# Changing an antibody Fv against a Microvirga HMA domain

The target is an HMA domain-containing protein from Microvirga: MYSLHIPKMSCGGCLGTVTRAIAAVDPQARVEGDLERRIVRVETSASEATLLAALKECGYPAAPLHPAVN

The starting Fv, numbered sequentially along each chain: VH: EVQLVQSGAEVKKPGESLRISCKGSGYTFTSHYIEWVRQMPGKGLEWMGDIYPDSDLTTYSPSFQGHVTISADKSISTAYLQWSSLKASDTAMYYCARNGGNGDHYFAYWGQGTLVTVSS VL: DIVMTQTPLSLPVTPGEPASISCKSSQSLYDSYKGKNALTWYLQKPGQSPQLLIYWASSRASGVPDRFSGSGSGTDFTLKISRVEAEDVGVYYCQNTYDFPLTFGQGTKLEIK

In silico complex, binder last:
């Protein structure tokens, strides 16, 4: 499970583009979008690096949301 | 009041490097995109790219990808536009702008512009 | 890329008369989640930075006089000035603010004749 902040994702069309980019990486992925917070939650076997690269390529660069570790 | 204050005019020669700046105040700098726009002499506006300073996320227009670098220093609320090797065709006015927030893409506030002149 | 086409490119106007500027996009700018069109208008007065005029096709920015109005949907948009004043001279730009790259129209130069 990954949580990704996508600051450009402000609309339903944007979420559609993001979802399709993730599905191209992993067709079995489950994607849940929160357009108010501009966050997606992704269940996938793909690596985080692969997801971030795909999202950057489609014009929606993302930053991982990690629990505070320090 | 939101303000974007850009660095002063520059006169450079081809092949020189340059970094120009855009300092934001009156809002939470890290929570909005800073957009960069070129206006060549006597021409229209061209979107160059942007940065989300909280996470250093950048997007470039295909026309500018690989030609400029966009960066930010959030500790001083400043975004940068940078060339490693200027060309005469880089002579233009450069604007920074802040988006509307909440992921809205319109340019709500604009800097005063930085005139860059590149001539031999 | 979404292509933005403005007409006319030059618009001479007599003070006190209405003015109208057309902007057409090569793709729909309608956002079904927001229920609005992501089309933005700017004015660049002579020697000045651009300033936000209209966002979401029809919303006036703060401080913009109500003689300015925006309308349209999908691919066809219009900026209207009900009565042109001398301070309205400059170049008007429409912009795709729907999807990247955020392309501008060519500009419409409004002049007093």
């Amino acid at each position: 499970m990954y949580s990704l902040h996508i600051p450009k994702m402000s609309c339903g069309g944007c979420l559609g583009t993001v979802t399709r980019a993730i599905a191209a990486v992993d067709p079995q992925a489950r994607v849940e979008g929160d357009l108010e917070r501009r966050i997606v939650r992704v269940e996938t076997s793909a690596s985080e690096a692969t997801l971030l690269a795909a999202l950057k390529e489609c014009g929606y660069p993302a930053a991982p949301l990690h629990p505070a570790v320090n | 009041e939101v303000q974007l204050v850009q660095s002063g005019a520059e006169v450079k020669k081809p092949g020189e490097s340059l970094r120009i700046s855009c300092k934001g105040s009156g809002y939470t700098f890290t929570s909005h995109y800073i957009e960069w726009v070129r206006q060549m002499p006597g021409k229209g506006l061209e979107w160059m790219g942007d940065i989300y300073p909280d996470s250093d996320l950048t997007t470039y227009s295909p026309s500018f990808q690989g030609h400029v670098t966009i960066s930010a220093d959030k500790s001083i609320s400043t975004a940068y536009l940078q060339w490693s090797s200027l060309k005469a065709s880089d002579t233009a006015m450069y604007y920074c702008a802040r988006n509307g927030g909440n992921g809205d893409h319109y340019f709500a506030y604009w800097g005063q512009g930085t005139l860059v002149t590149v001539s031999s | 890329d979404i292509v933005m086409t403005q007409t006319p490119l030059s618009l001479p106007v007599t003070p006190g008369e209405p003015a109208s500027i057309s902007c057409k996009s090569s793709q729909s700018l309608y956002d079904s989640y927001k229920g609005k069109n992501a089309l933005t208008w700017y004015l660049q007065k002579p020697g000045q930075s651009p300033q936000l005029l209209i966002y979401w096709a029809s919303s006036r920015a703060s401080g913009v006089p109500d003689r300015f109005s925006g309308s349209g949907s999908g691919t066809d948009f219009t900026l209207k000035i009900s009565r042109v004043e001398a301070e309205d001279v400059g170049v008007y730009y429409c912009q795709n603010t729907y999807d990247f790259p955020l392309t501008f129209g060519q500009g419409t130069k409004l002049e007093i004749k």

All structures and binding outcomes here are predictions from modelled interfaces, not measurements.

## VH Y52→W + VH S55→L + VL Y33→V

Q: Is this mutant bad news for predicted binding?

A: Yes, it is plainly worse. In the starting design, VH Y52 (CDR-H2) packs against target H5 and P7, nearby VH S55 grazes target A63, and VL Y33 (CDR-L1) rests on target L35. Valine may be too short to reach L35, but the mutant has no reliable pose to check.

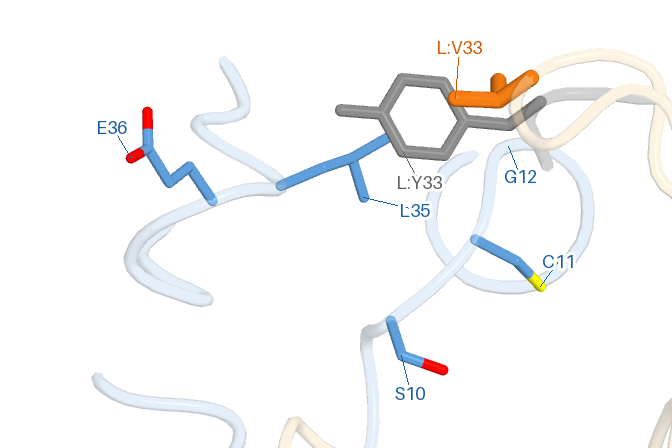
VL Y33→V near target L35 and E36, with the old side chain gray, the new one orange and the target blue. Only one of the repeated predictions is pictured each time, with dashes for its possible hydrogen bonds; only those that persist from model to model count as bonds in the text.

## VH H105→K + VL K34→R

Q: How does this mutant stack up against the working design?

A: Far behind it in predicted binding. VH H105 (CDR-H3) lies against target K8, and VL K34 (CDR-L1) brushes target S10. A lysine beside K8 could bring repulsion if nothing balances the charges, though the model settles on no pose.

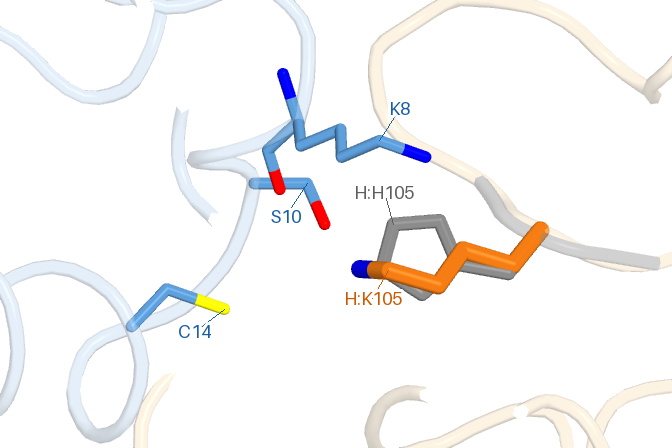
VH H105→K near target K8 and S10, overlaid on the earlier pose.

## VH L57→R + VH D104→F

Q: Is it correct that this mutant outperforms the working design?

A: Incorrect; it is predicted to bind far worse, with an uncertain pose. VH L57 (CDR-H2) covers target P7, P61, A62 and A63, a nonpolar patch that probably suits arginine poorly. The other change removes an acid from CDR-H3 that only skims target S10.

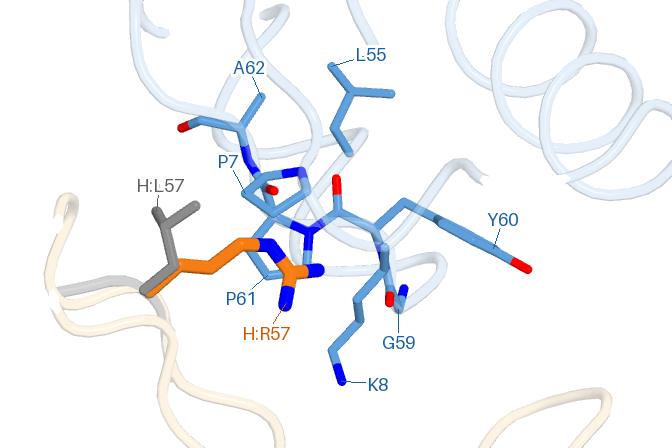
VH L57→R near target P7, P61 and A62, overlaid on the earlier pose.

## VH H105→K + VL L102→E

Q: How do these changes affect the bound state?

A: The modelled complex is greatly stabilised, and this becomes the working design. VL L102 (CDR-L3) has no steady contact, whereas its glutamate replacement forms a salt bridge with target K8. VH K105 hydrogen-bonds to the K8 backbone, where histidine simply packed against that residue. The added acid may explain why lysine now fits, though neither change is tested alone.

Elsewhere in CDR-L3, VL Y98 gains a hydrogen bond to the target G13 backbone, VL D99 gains one to target T17, and VL F100 packs against target C58.

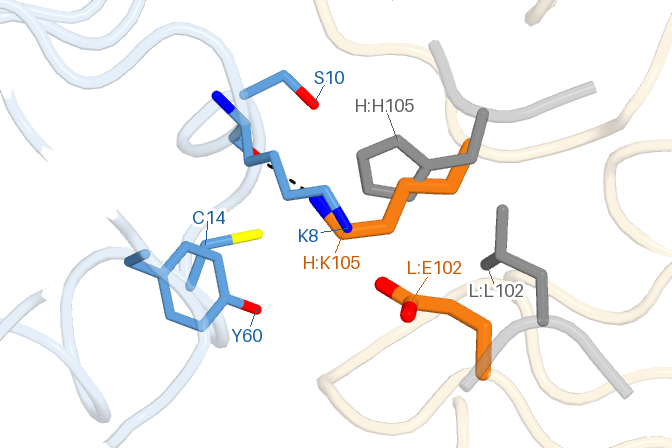
VH H105→K + VL L102→E near target K8 and Y60.

## VH D104→H + VL F100→V + VL E102→D

Q: With these changes, is binding tightened or loosened?

A: Much loosened, by the prediction. VL D102 loses the salt bridge to target K8, plausibly because aspartate is one carbon shorter. VL V100 touches K8 instead of target C58, G59 and Y60, and VH position 104 loses its faint contact with target S10. The bonds from VH K105 and VL Y98 to the target backbone also disappear.

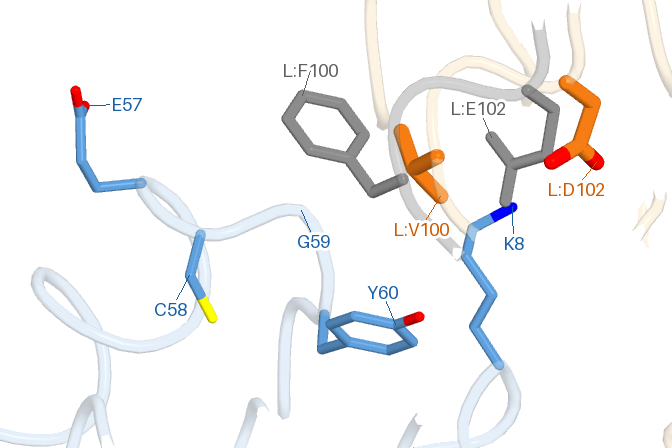
VL F100→V + VL E102→D near target K8, C58 and Y60.

## VH L57→N + VL Y33→T

Q: Does this pair spell bad news for binding?

A: Yes, predicted binding falls sharply and no dependable pose emerges. Both changes put small polar groups where larger side chains cover nonpolar surface: the target's proline and alanine patch under VH L57, and target L35 under VL Y33.

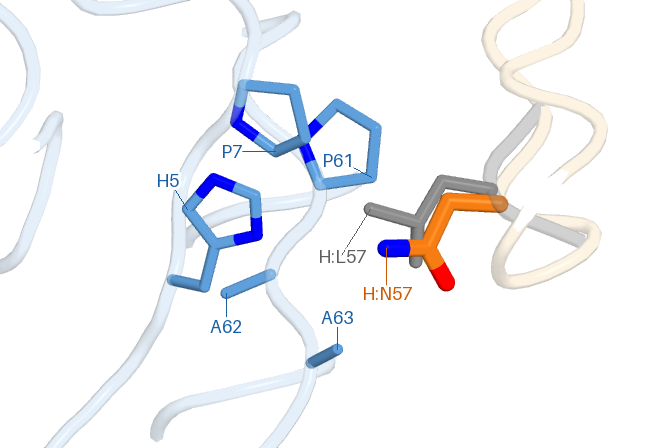
VH L57→N near target P7, P61 and A63, overlaid on the earlier pose.

## VH L57→V + VH T59→I

Q: Where does this mutant stand against the working design?

A: Far behind it in predicted binding, with its placement unresolved. Valine keeps VH position 57 nonpolar but shortens its reach, while isoleucine adds bulk where VH T59 (CDR-H2) meets target G59. Either could spoil the fit.

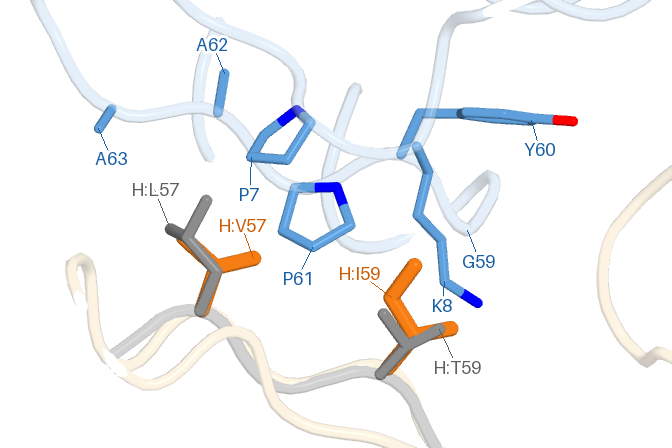
VH L57→V + VH T59→I near target P7, G59 and P61, overlaid on the earlier pose.

## VH L57→Y + VL F100→L

Q: Is it correct that this pair improves binding?

A: Incorrect; predicted binding is far weaker, and the pose is unreliable. Tyrosine may be too bulky for the patch around target P7 and P61. VL position 100 simultaneously loses the ring that lies on target C58, G59 and Y60, so the blame cannot be divided.

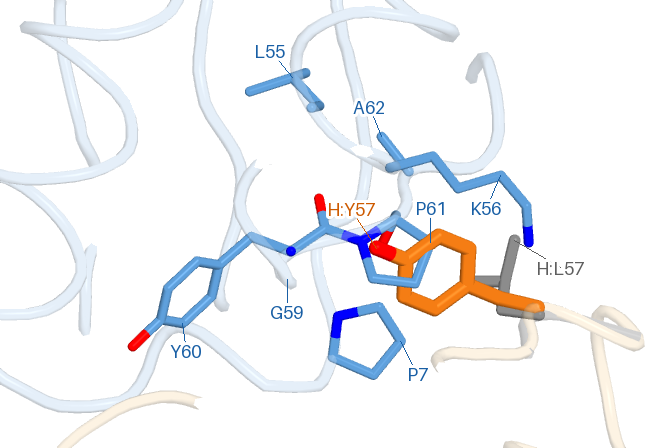
VH L57→Y near target P7, Y60 and P61, overlaid on the earlier pose.

## VH Y52→W + VH T58→I + VH G103→S

Q: What is the impact on the bound state?

A: Its predicted stability is about unchanged, so the working design stays. VH W52 packs against target H5 and P7 as tyrosine does. VH I58 (CDR-H2) loses threonine's hydrogen bonds to target K56, and VH S103 (CDR-H3) loses glycine's backbone bond to target S10.

New backbone bonds, from VH N102 to target R38 and from VL F100 to target Y60, may compensate, although VH K105 now sits close to the like charge of target K8.

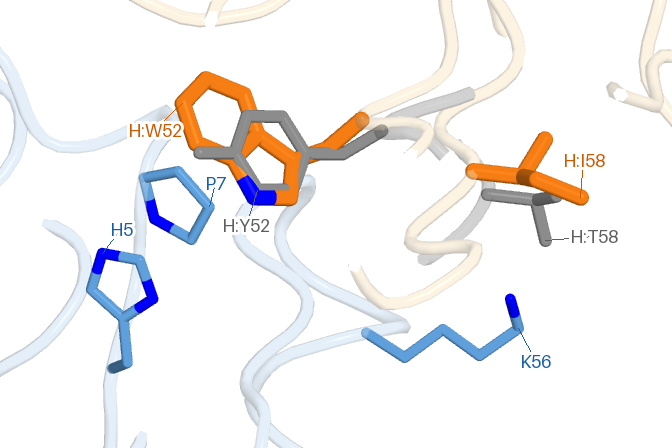
VH Y52→W + VH T58→I near target H5, P7 and K56.

## VH H32→Y + VL F100→G

Q: Do these changes tighten or loosen binding?

A: They tighten it in the model, and both are carried forward. VH position 32 (CDR-H1) has no steady target contact before or after. VL G100 gives up the ring's packing and only grazes target Y60, while VH K105 trades its bond to the target K8 backbone for one to Y60. Removing the ring may let the loops settle differently, but the contacts do not clearly explain the gain.

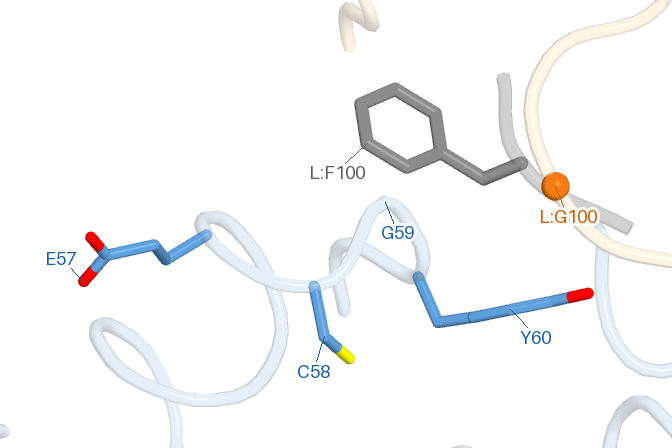
VL F100→G near target C58, G59 and Y60.

## VH T58→V + VH T59→P

Q: Is this mutant bad news for binding?

A: Yes, it is predicted to be far worse and finds no convincing pose. Valine lacks the hydroxyl of VH T58, which hydrogen-bonds to target K56, but isoleucine was tolerated there alongside other changes. Suspicion therefore leans toward proline, which could distort the backbone where VH T59 meets target K8 and G59.

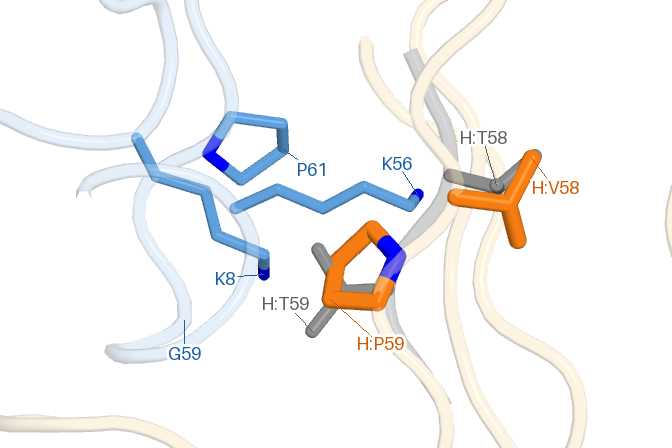
VH T58→V + VH T59→P near target K8, K56 and G59, overlaid on the earlier pose.

## VH D50→E + VH L57→I + VL Y98→M

Q: How does this mutant compare with the working design?

A: It falls far behind in predicted binding, without a trustworthy pose. Three contacts are at stake: the salt bridge from VH D50 (CDR-H2) to target K8, the packing of VH L57, and the hold of VL Y98 on target C11 and G13. Keeping charge or nonpolar character may not suffice when shape changes.

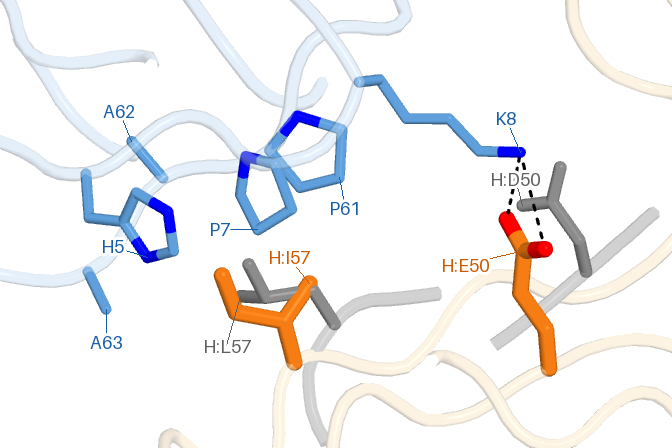
VH D50→E + VH L57→I near target P7, K8 and P61.

## VL K34→R + VL A38→G + VL S59→N

Q: Is it correct that this mutant outperforms the working design?

A: Correct; it is predicted to bind better, and all three changes are kept. Where lysine only brushes target S10, VL R34 hydrogen-bonds to its backbone and forms a salt bridge with target E36. VL D99 also gains packing on target G13.

VL positions 38 (CDR-L1) and 59 (CDR-L2) make no steady contact either way. Arginine's broad guanidinium group is thus the likeliest contributor, but its earlier poor showing with VH H105→K suggests that context matters.

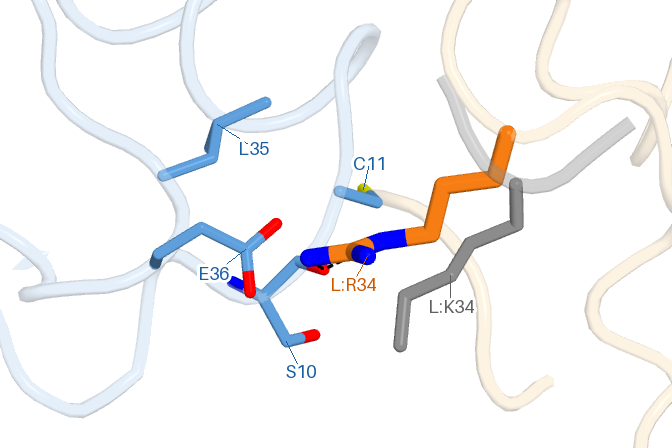
VL K34→R near target S10 and E36.

## VL D31→H + VL Y98→D

Q: How would you characterise the effect on the bound state?

A: It is strongly destabilised in the prediction, leaving the pose uncertain. VL D31 (CDR-L1) and VL Y98 both pack on target C11 and hydrogen-bond to the backbone of target G12 and G13, respectively. Replacing both probably undoes the grip on this end of the helix.

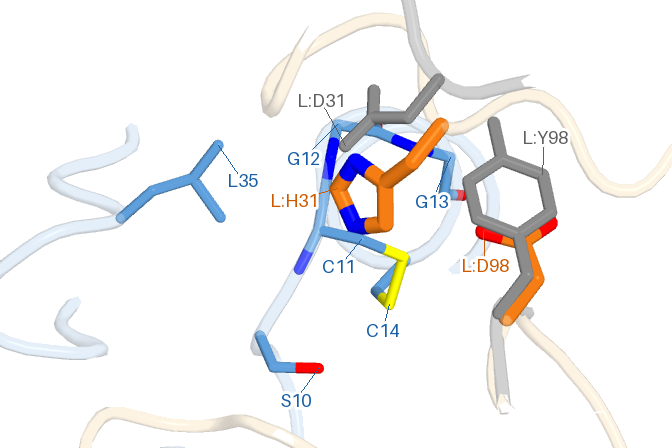
VL D31→H + VL Y98→D near target C11, G12 and G13, overlaid on the earlier pose.

## VH T58→Y + VH K105→F

Q: Is binding tightened or loosened here?

A: Greatly loosened, the model suggests, and no clear pose remains. Phenylalanine cannot make the hydrogen bond from VH K105 to target Y60, and tyrosine may crowd target K56 where VH T58 fits.

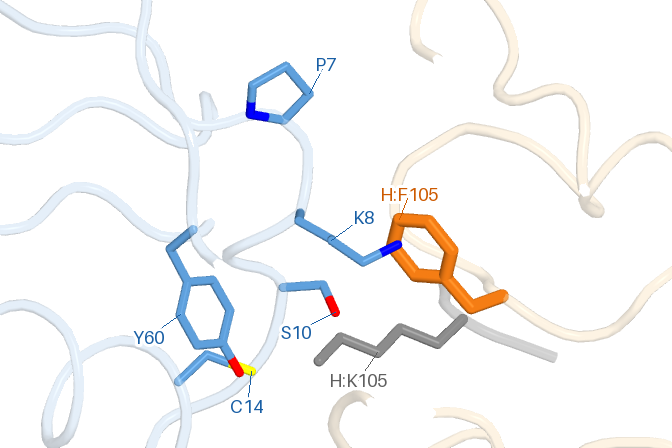
VH K105→F near target K8 and Y60.

## What this target wants from a binder

The best design carries VH H32→Y + VH H105→K + VL K34→R + VL A38→G + VL S59→N + VL F100→G + VL L102→E. It has a confidently modelled interface and is predicted to bind far better than the start.

Its sequence is: VH: EVQLVQSGAEVKKPGESLRISCKGSGYTFTSYYIEWVRQMPGKGLEWMGDIYPDSDLTTYSPSFQGHVTISADKSISTAYLQWSSLKASDTAMYYCARNGGNGDKYFAYWGQGTLVTVSS VL: DIVMTQTPLSLPVTPGEPASISCKSSQSLYDSYRGKNGLTWYLQKPGQSPQLLIYWASNRASGVPDRFSGSGSGTDFTLKISRVEAEDVGVYYCQNTYDGPETFGQGTKLEIK

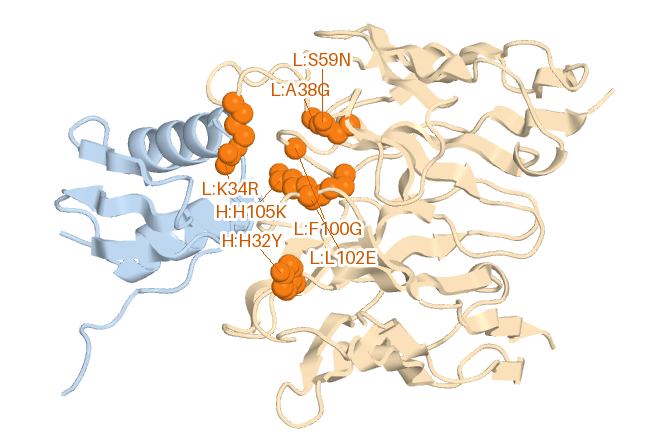
The final complex, with the target pale blue, the binder pale orange and side chains that differ from the start as orange spheres.

The predictions favor two acids around target K8, VH D50 and the long VL E102, with VH K105 alongside bonding to target Y60. They favor aromatic rings at VH 33 and VH 52 against target P7, and at VL 33 against target L35. VH L57 suits the proline and alanine patch: every mutant replacing it fares far worse, though each carries other changes.

Around this core, the favored polar contacts are VL R34 with target S10 and E36, VL D31 and VL Y98 with the target G12 and G13 backbone, VL D99 with target T17 and Y60, and VH T58 with target K56. VL position 100 can do without a side chain.

The predictions discourage shortening VL E102, adding VH K105 without that acid, shrinking VL Y33, and putting proline or extra bulk at VH T59. Since the changes always come in groups, each of these preferences is an inference.